Modelled Substitutions in a Nanobody Against a DUF1413 Domain-Containing Protein

The most distinctive feature of the site studied here is a phenylalanine exposed on a target helix, close enough to a second phenylalanine on a strand for one binder side chain to touch both. The target is a bacterial DUF1413 domain-containing protein, and the binder is a nanobody. Structures and outcomes alike are computed; none has been measured.

Target sequence: MDKKIESLLNKAIDETKRLPSGTTFRLTRLFEPNYLDQHLNKDERKELEAAYFIAYKNGTIKDIEFKKGYMNNRSEYIKL
Starting nanobody: EVQLVESGGGLVQAGGSLRLSCVASGIKVGDEILAWYRQPPGNERDWVATIFGSLTDAADSVKGRFTVSRDNAKNTLYLQMNSLEPEDTATYYCWDFFFDIWGQGTLVTVSS

Structure prediction before any mutation:
């Protein structure tokens, strides 16, 4: 995994811990507004999405659940 | 229309190997976050492994035994299953993260 993506993943994991219970969120919620769009290309964005999803599935990220949203909202989670 | 079609399931003895295939249409497997899940009889679907590019990971219960891979030219996702155990008996599905599309599944039965 690219060191840039690893660093962003670690930040995303830390920010997930600060979310209130019941918060529905996407990966972008875990960063400053527009940060991911301004600093990541399409492939890098998908890599971060994959890394976060994998971290959720392998138990690295706790107390969230993957909730499939509507067609335009594919990587939506809920903080438990 | 995005479609995923699994194949390669069957009956295999414990300790054996099997390779599952998931042929995709309407997407390019090299551009997607794809996963294998399995549903044991009478149970919920359990995550098995995920792949995006060179990034892969698998559930602890199958690490070291199962390997996910892809062939972009054939637009196909694979699951190589080694050292199979009766507990691996399940219907195996491939799944696309962004489209939330499942295949029909392929049954793997591991006999003791």
């Amino acid at each position: 995994m690219d060191k840039k993506i690893e660093s962003l993943l670690n930040k995303a994991i830390d920010e997930t811990k600060r979310l209130p219970s019941g918060t529905t969120f996407r990966l972008t919620r875990l960063f400053e507004p527009n940060y991911l769009d301004q600093h990541l290309n399409k492939d890098e964005r998908k890599e971060l999405e994959a890394a976060y999803f994998i971290a959720y599935k392998n138990g690295t990220i706790k107390d969230i659940e993957f909730k499939k949203g509507y067609m335009n909202n594919r990587s939506e989670y809920i903080k438990l | 229309e995005v479609q995923l079609v699994e194949s390669g399931g069957g009956l295999v003895q414990a300790g054996g190997s099997l390779r599952l295939s998931c042929v995709a249409s309407g997407i390019k497997v090299g551009d997607e976050i794809l996963a294998w899940y399995r549903q044991p009889p009478g149970n919920e679907r359990d995550w098995v492994a995920t792949i995006f590019g060179s990034l892969t990971d698998a559930a602890d219960s199958v690490k070291g035994r199962f390997t996910v891979s892809r062939d972009n030219a054939k637009n196909t996702l694979y699951l190589q299953m080694n050292s199979l155990e009766p507990e691996d008996t399940a219907t195996y599905y491939c799944w696309d993260f962004f489209f939330d599309i499942w295949g029909q599944g392929t049954l793997v039965t591991v006999s003791s």

Numbering runs sequentially along each chain, so the nanobody positions do not follow an antibody scheme. The two phenylalanines are F53 and F66 of the target, and in the starting model W95 and F97 of the binder's CDR3 cover both. The target helices also offer K46, E47, E49, A50, I54 and N58 to CDR1, CDR2 and the framework residue W47. Each round below tests a mutation on the best design so far.

1. The first mutation is I33Q, in CDR1. The model suggests that it leaves affinity for the target far lower than before, so the starting design stands. I33 rests against E49 and A50 of the target, whereas with Q33 the model finds no dependable placement for the binder. A likely reason is that a polar amide suits the apolar contact with A50 poorly.

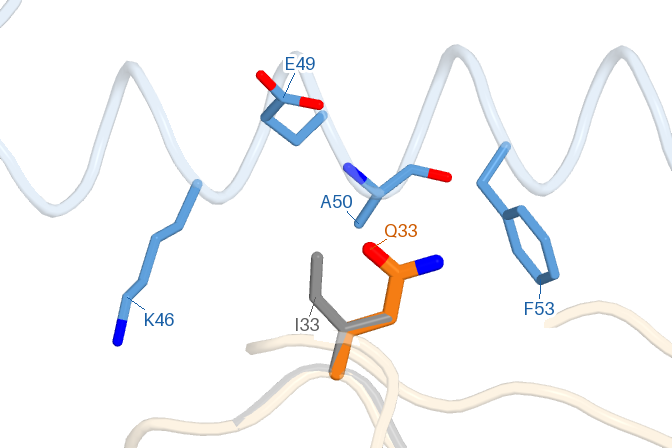
Close-up of I33Q laid onto the earlier design's pose, with the old side chain in gray, the new one in orange and target residues K46, E49, A50 and F53 in blue. These views use one predicted model apiece and draw its polar contacts as dashes; the text goes by what most predictions agree on, which may be fewer bonds.

2. The second round takes D57H, in CDR2. If this mutation is applied to the binder, predicted binding goes down sharply, and the starting design is kept. D57 touches I54 of the target and hydrogen-bonds to N58; H57 has no reliable modelled position. The larger imidazole ring may simply be too bulky here.

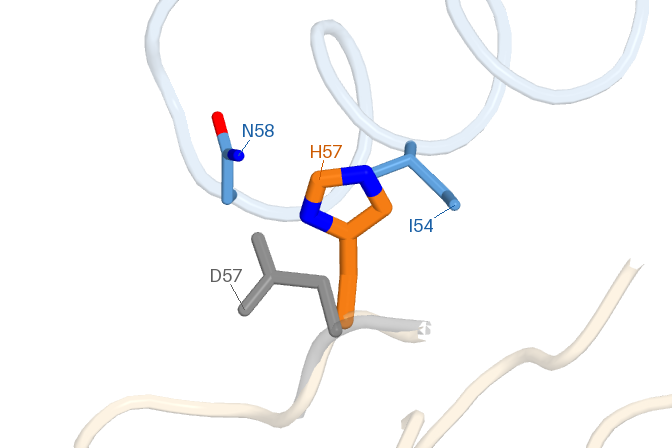
Close-up of D57H laid onto the earlier design's pose, with target residues I54 and N58.

3. T50Y, also in CDR2, is next. Scored by the model, the variant receives a strongly detrimental verdict, and the starting design remains the reference. T50 is a small side chain lying against I54 of the target. With Y50 the predicted complex loses its definition, perhaps because a large ring does not fit where a threonine does.

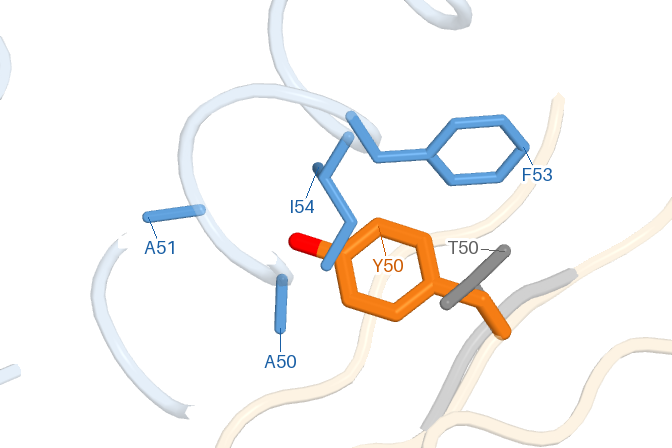
Close-up of T50Y laid onto the earlier design's pose, with target residues A50, A51, F53 and I54.

4. The mutation I33K returns to CDR1. Our model estimates that it greatly diminishes binding, and the best design so far is unchanged. The isoleucine's contacts with E49 and A50 give way to an arrangement the model cannot settle. Although a lysine could in principle attract E49, the cost of placing a charge against A50 probably outweighs this.

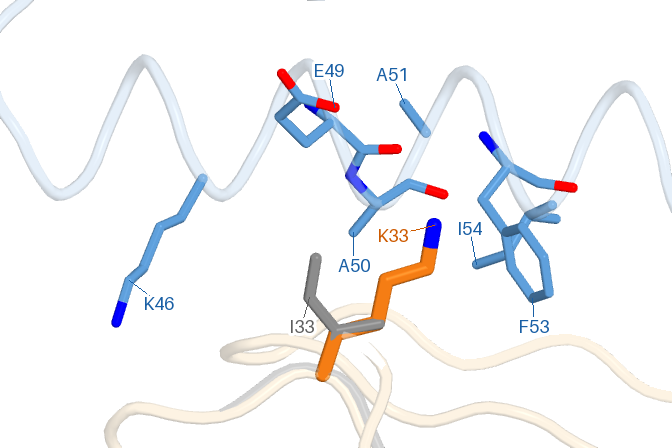
Close-up of I33K laid onto the earlier design's pose, with target residues K46, E49, A50, A51, F53 and I54.

5. T50R puts a long, charged side chain at the CDR2 position that faces I54. The model suggests that affinity falls far below its previous level, and the starting design is retained. T50 makes a compact apolar contact with I54, but R50 yields no trustworthy interface. As with tyrosine, size is a plausible obstacle.

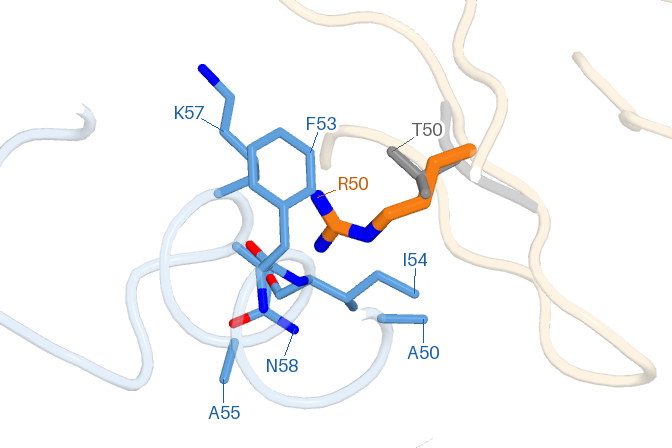
Close-up of T50R laid onto the earlier design's pose, with target residues A50, F53, I54, A55, K57 and N58.

6. This round replaces an aromatic CDR2 residue with an aliphatic one, F52I. If the mutation is applied, binding is predicted to go down by a wide margin; the starting design carries forward. F52 covers K46, E47 and A50 of the target, and no dependable contacts are modelled for I52. The loss of the broad, flat ring may explain the result.

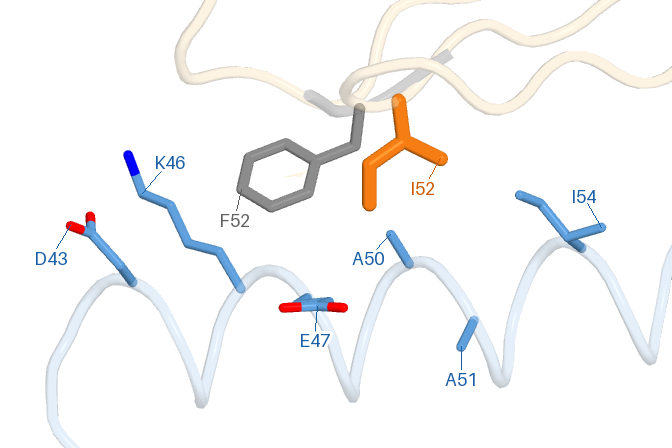
Close-up of F52I, with target residues D43, K46, E47, A50, A51 and I54.

7. D100G removes a side chain at the end of CDR3. The computed verdict on the variant is detrimental, and heavily so, which leaves the starting design in place. D100 sits against K68 of the target, and with G100 the modelled complex becomes uncertain. The missing negative charge beside a lysine is a reasonable, though unproven, cause.

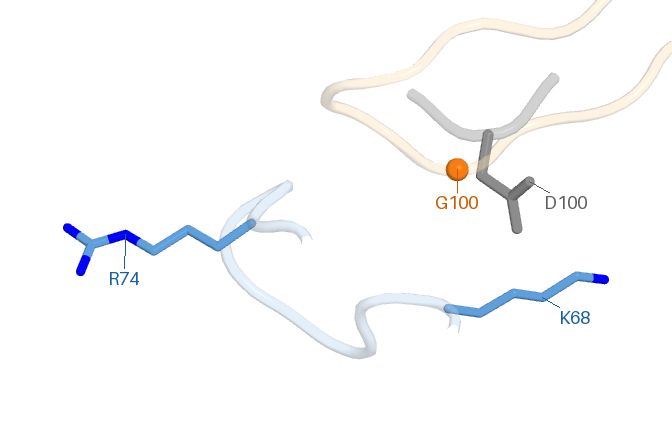
Close-up of D100G, with target residues K68 and R74.

8. F52N revisits the CDR2 phenylalanine with a small polar residue. Our model estimates a large loss of binding, and the starting design is still the best so far. The ring's contacts with K46, E47 and A50 are not replaced by any that the model can place with confidence. Asparagine, like isoleucine, lacks an aromatic face, which may be what the position needs.

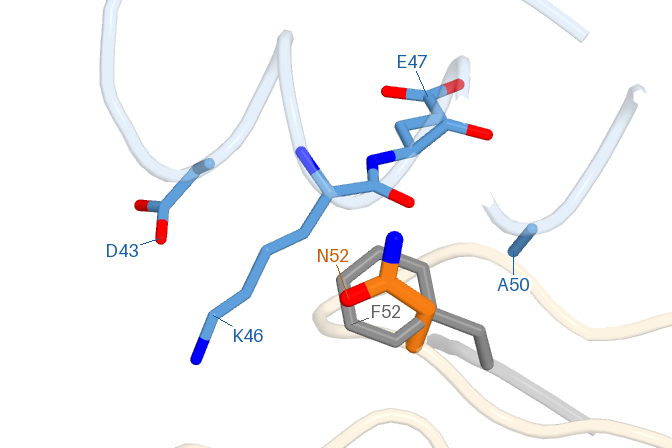
Close-up of F52N, with target residues D43, K46, E47 and A50.

9. F99Y adds a hydroxyl group to a CDR3 phenylalanine. The model suggests that affinity for the target stays about where it was, and the starting design is kept. Neither F99 nor Y99 holds a lasting contact with the target in these models, so a small change in polarity has little to act on.

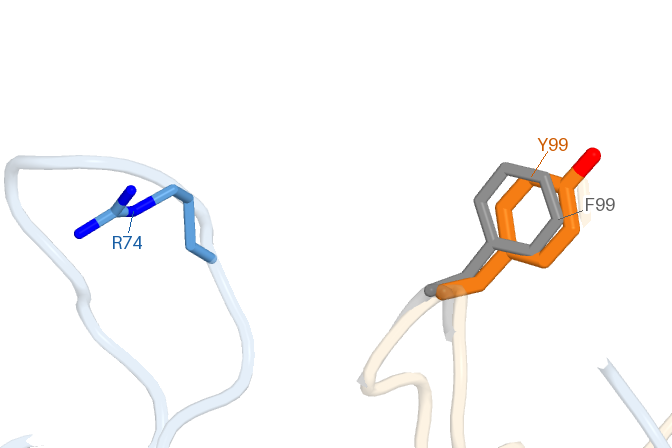
Close-up of F99Y, with target residue R74.

10. E32S exchanges a charged CDR1 residue for a small polar one. If it is applied to the binder, binding is predicted to go up, and the variant becomes the best design so far. E32 only grazes K46 of the target, and S32 makes no stable contact at all. Elsewhere, the binder's D31 comes near the target's D43, a pairing of two negative charges, and F97 loses its backbone hydrogen bond to K68. These changes do not explain the gain.

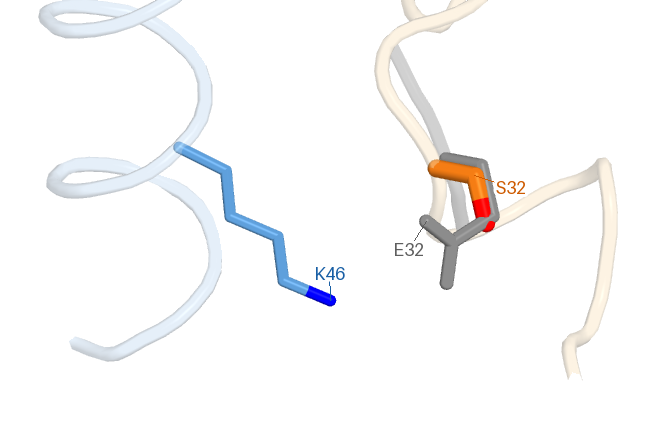
Close-up of E32S, with target residue K46.

11. On the design carrying S32, F99W enlarges the CDR3 aromatic. The model's verdict is inconsequential, and the S32 design is retained. F99 has only a fleeting contact with N73 of the target, while W99 settles against it. At the same time the neighbouring F98 loses its contact with E49, so the new contact may be offset by the lost one.

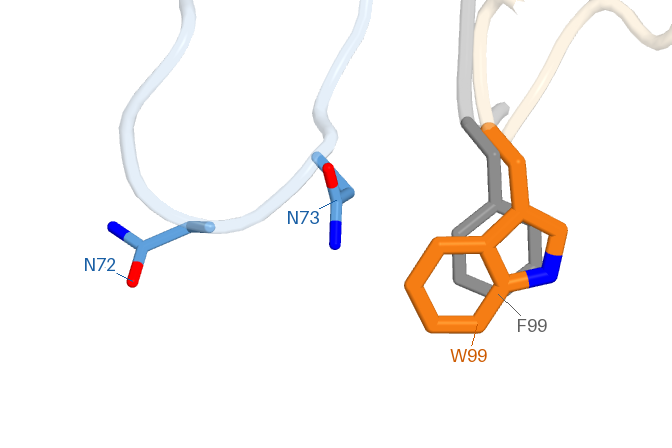
Close-up of F99W, with target residues N72 and N73.

12. I33L is a conservative mutation in CDR1, keeping the residue aliphatic and similar in size. Our model estimates that it diminishes binding greatly, and the S32 design stays. I33 touches E49 and A50; L33 instead reaches A50, F53 and I54. The contacts of T50 with I54 and of F52 with K46 disappear, as does the proximity of D31 to D43. The shape of the side chain, rather than its apolar character alone, seems to matter.

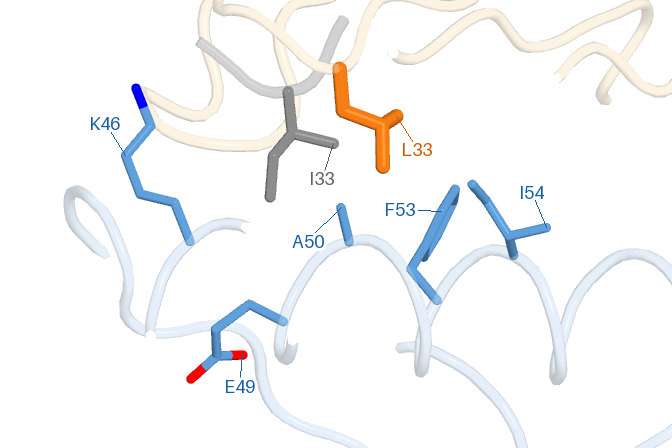
Close-up of I33L, with target residues K46, E49, A50, F53 and I54.

13. W95L changes the CDR3 residue that touches both target phenylalanines. The model suggests that affinity drops far below its earlier level, and the S32 design is kept. W95 lies against F53 and F66, and L95 leaves the binder without a well-defined placement. Leucine is apolar but smaller and not aromatic, so it probably covers the pair less well.

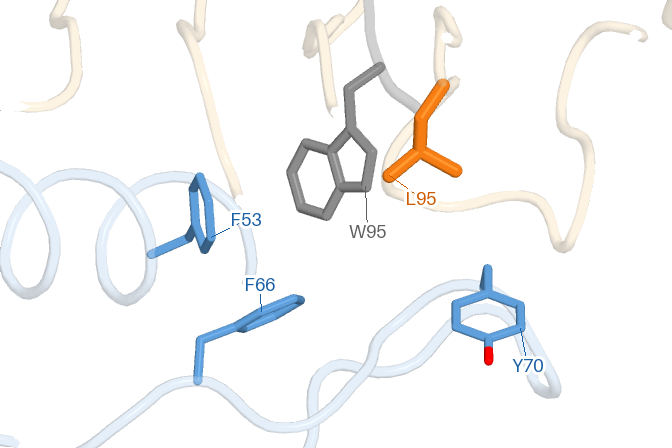
Close-up of W95L, with target residues F53, F66 and Y70.

14. F52Y keeps the ring in CDR2 and adds a hydroxyl group. If this mutation is applied, binding is predicted to go up, and the design with S32 and Y52 becomes the best so far. Y52 preserves the contacts with K46, E47 and A50 of the target, and its side chain gains a hydrogen bond to the backbone of D43. F98 loses its contact with E49. The added hydrogen bond is the likeliest source of the gain.

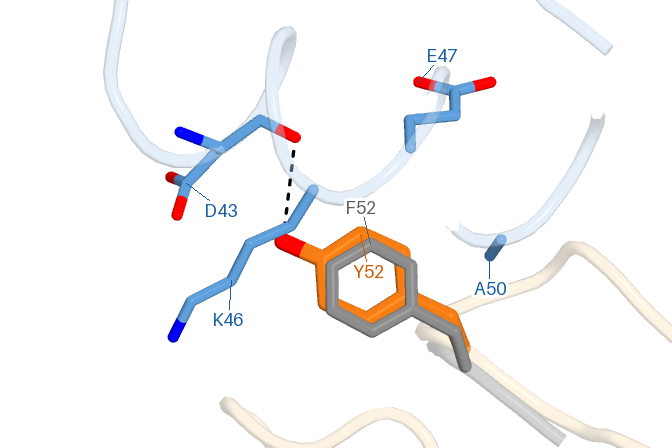
Close-up of F52Y, with target residues D43, K46, E47 and A50.

15. Y52K then substitutes a lysine for that tyrosine. Scored by the model, the variant is judged severely detrimental, and Y52 is kept. The tyrosine's hydrogen bond to the D43 backbone and its contacts with K46, E47 and A50 are replaced by no arrangement the model trusts. Losing the ring while setting a positive charge near K46 is a plausible cause.

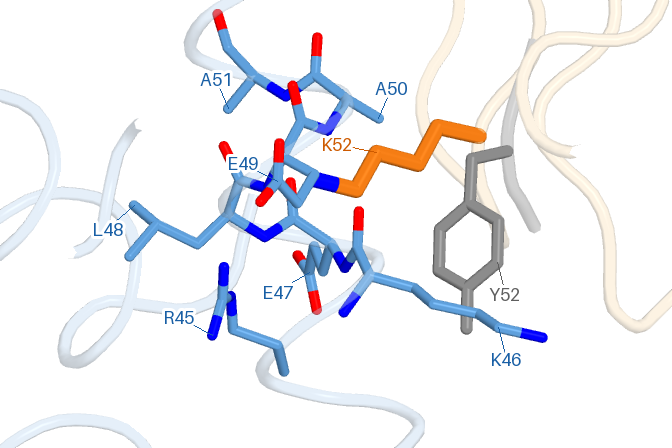
Close-up of Y52K laid onto the earlier design's pose, with target residues R45, K46, E47, L48, E49, A50 and A51.

16. I33A trims the CDR1 isoleucine to a methyl group. Our model estimates that this mutation strongly diminishes binding, and the design with S32 and Y52 remains the reference. I33 fills space against E49 and A50 of the target, whereas A33 has no dependable modelled contacts. Alanine is apolar but probably too small to fill the same space.

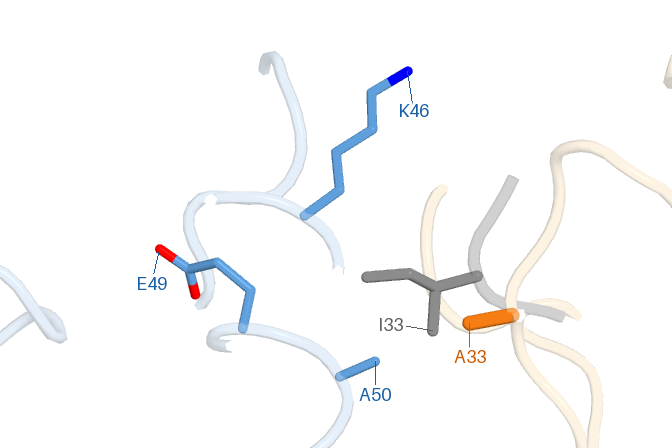
Close-up of I33A, with target residues K46, E49 and A50.

17. D57G removes the side chain at a CDR2 position tested earlier with histidine. The model suggests that affinity for the target is higher than before, and the design with S32, Y52 and G57 becomes the best so far. D57 touches I54 and hydrogen-bonds to N58, while G57 keeps only a faint contact with I54. Elsewhere, Y52 gains a hydrogen bond to D43, and F98 gains contacts with E49 and Y70. These distant gains may compensate for the local loss, though why they follow from the mutation is unclear.

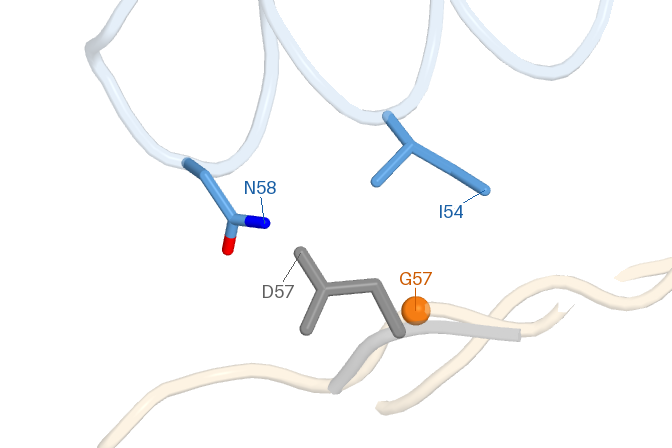
Close-up of D57G, with target residues I54 and N58.

18. G30E introduces a negative charge at the start of CDR1. If it is applied, predicted binding stays roughly flat, and G30 is kept. Neither G30 nor E30 has a lasting contact with the target. F98 loses its contacts with Y70 and R74, yet the overall prediction hardly moves, and the contacts do not show why.

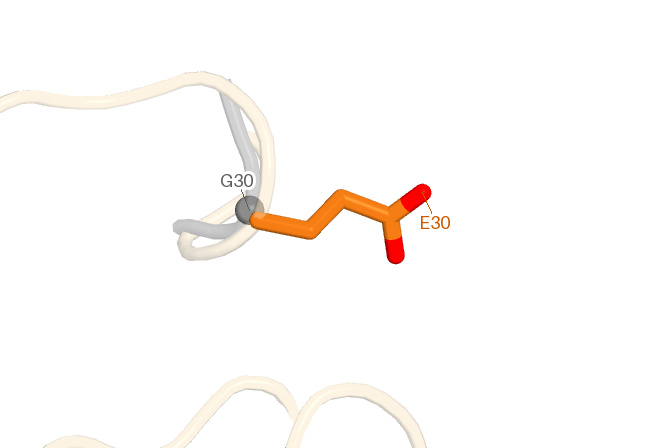
Close-up of G30E, with no target residue close enough to be drawn.

19. F99L replaces the CDR3 phenylalanine with a smaller aliphatic residue. The computed verdict is inconsequential, and F99 is retained. Both F99 and L99 rest against M71 of the target, a flexible apolar side chain that either residue can plausibly accommodate.

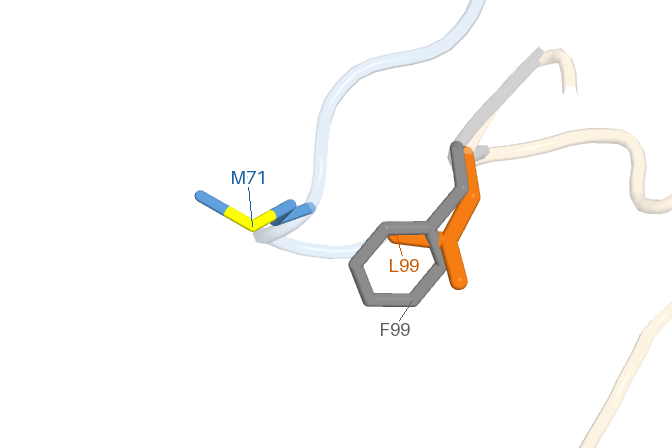
Close-up of F99L, with target residue M71.

The overall best design therefore differs from the start by E32S, F52Y and D57G. It is predicted to bind far better than the starting design, and the model is confident in its interface.

Final nanobody: EVQLVESGGGLVQAGGSLRLSCVASGIKVGDSILAWYRQPPGNERDWVATIYGSLTGAADSVKGRFTVSRDNAKNTLYLQMNSLEPEDTATYYCWDFFFDIWGQGTLVTVSS

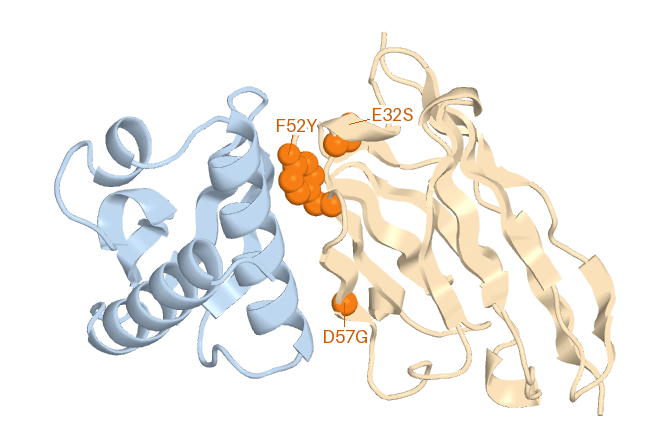
The whole final complex, with the target in pale blue, the binder in pale orange and the side chains that differ from the start shown as orange spheres.

Taken together, the predictions favor a binder that meets the target helices with closely fitted side chains and covers F53 and F66 with aromatic ones. Position 33 favors isoleucine: glutamine, lysine, leucine and alanine are all predicted to be far worse, so neither apolar character nor similar size is enough. Position 50 favors a small residue such as threonine beside I54, and the two much larger replacements tried there are best avoided. Position 52 favors an aromatic ring over K46, E47 and A50, with tyrosine preferred to phenylalanine, probably for its hydrogen bond to D43; isoleucine, asparagine and lysine all fare badly.

In CDR3, W95 appears important against F53 and F66, although leucine is the only alternative tested. D100 also appears worth keeping, on the evidence of glycine alone, even though its contact with K68 is not among those of the final model. Position 99 tolerates tyrosine, tryptophan and leucine with little predicted change, which makes it a poor place to seek large gains.

Two lessons carry more doubt. Position 57 favors glycine over aspartate, and histidine is unfavorable, but histidine was tested in the starting design and glycine only after S32 and Y52 were present. Serine is preferred to glutamate at position 32 for reasons the contacts do not reveal. Both cases caution against judging a residue only by the contacts it makes itself: a side chain that touches the target may still be worth replacing, and the effect of a mutation may appear elsewhere in the interface.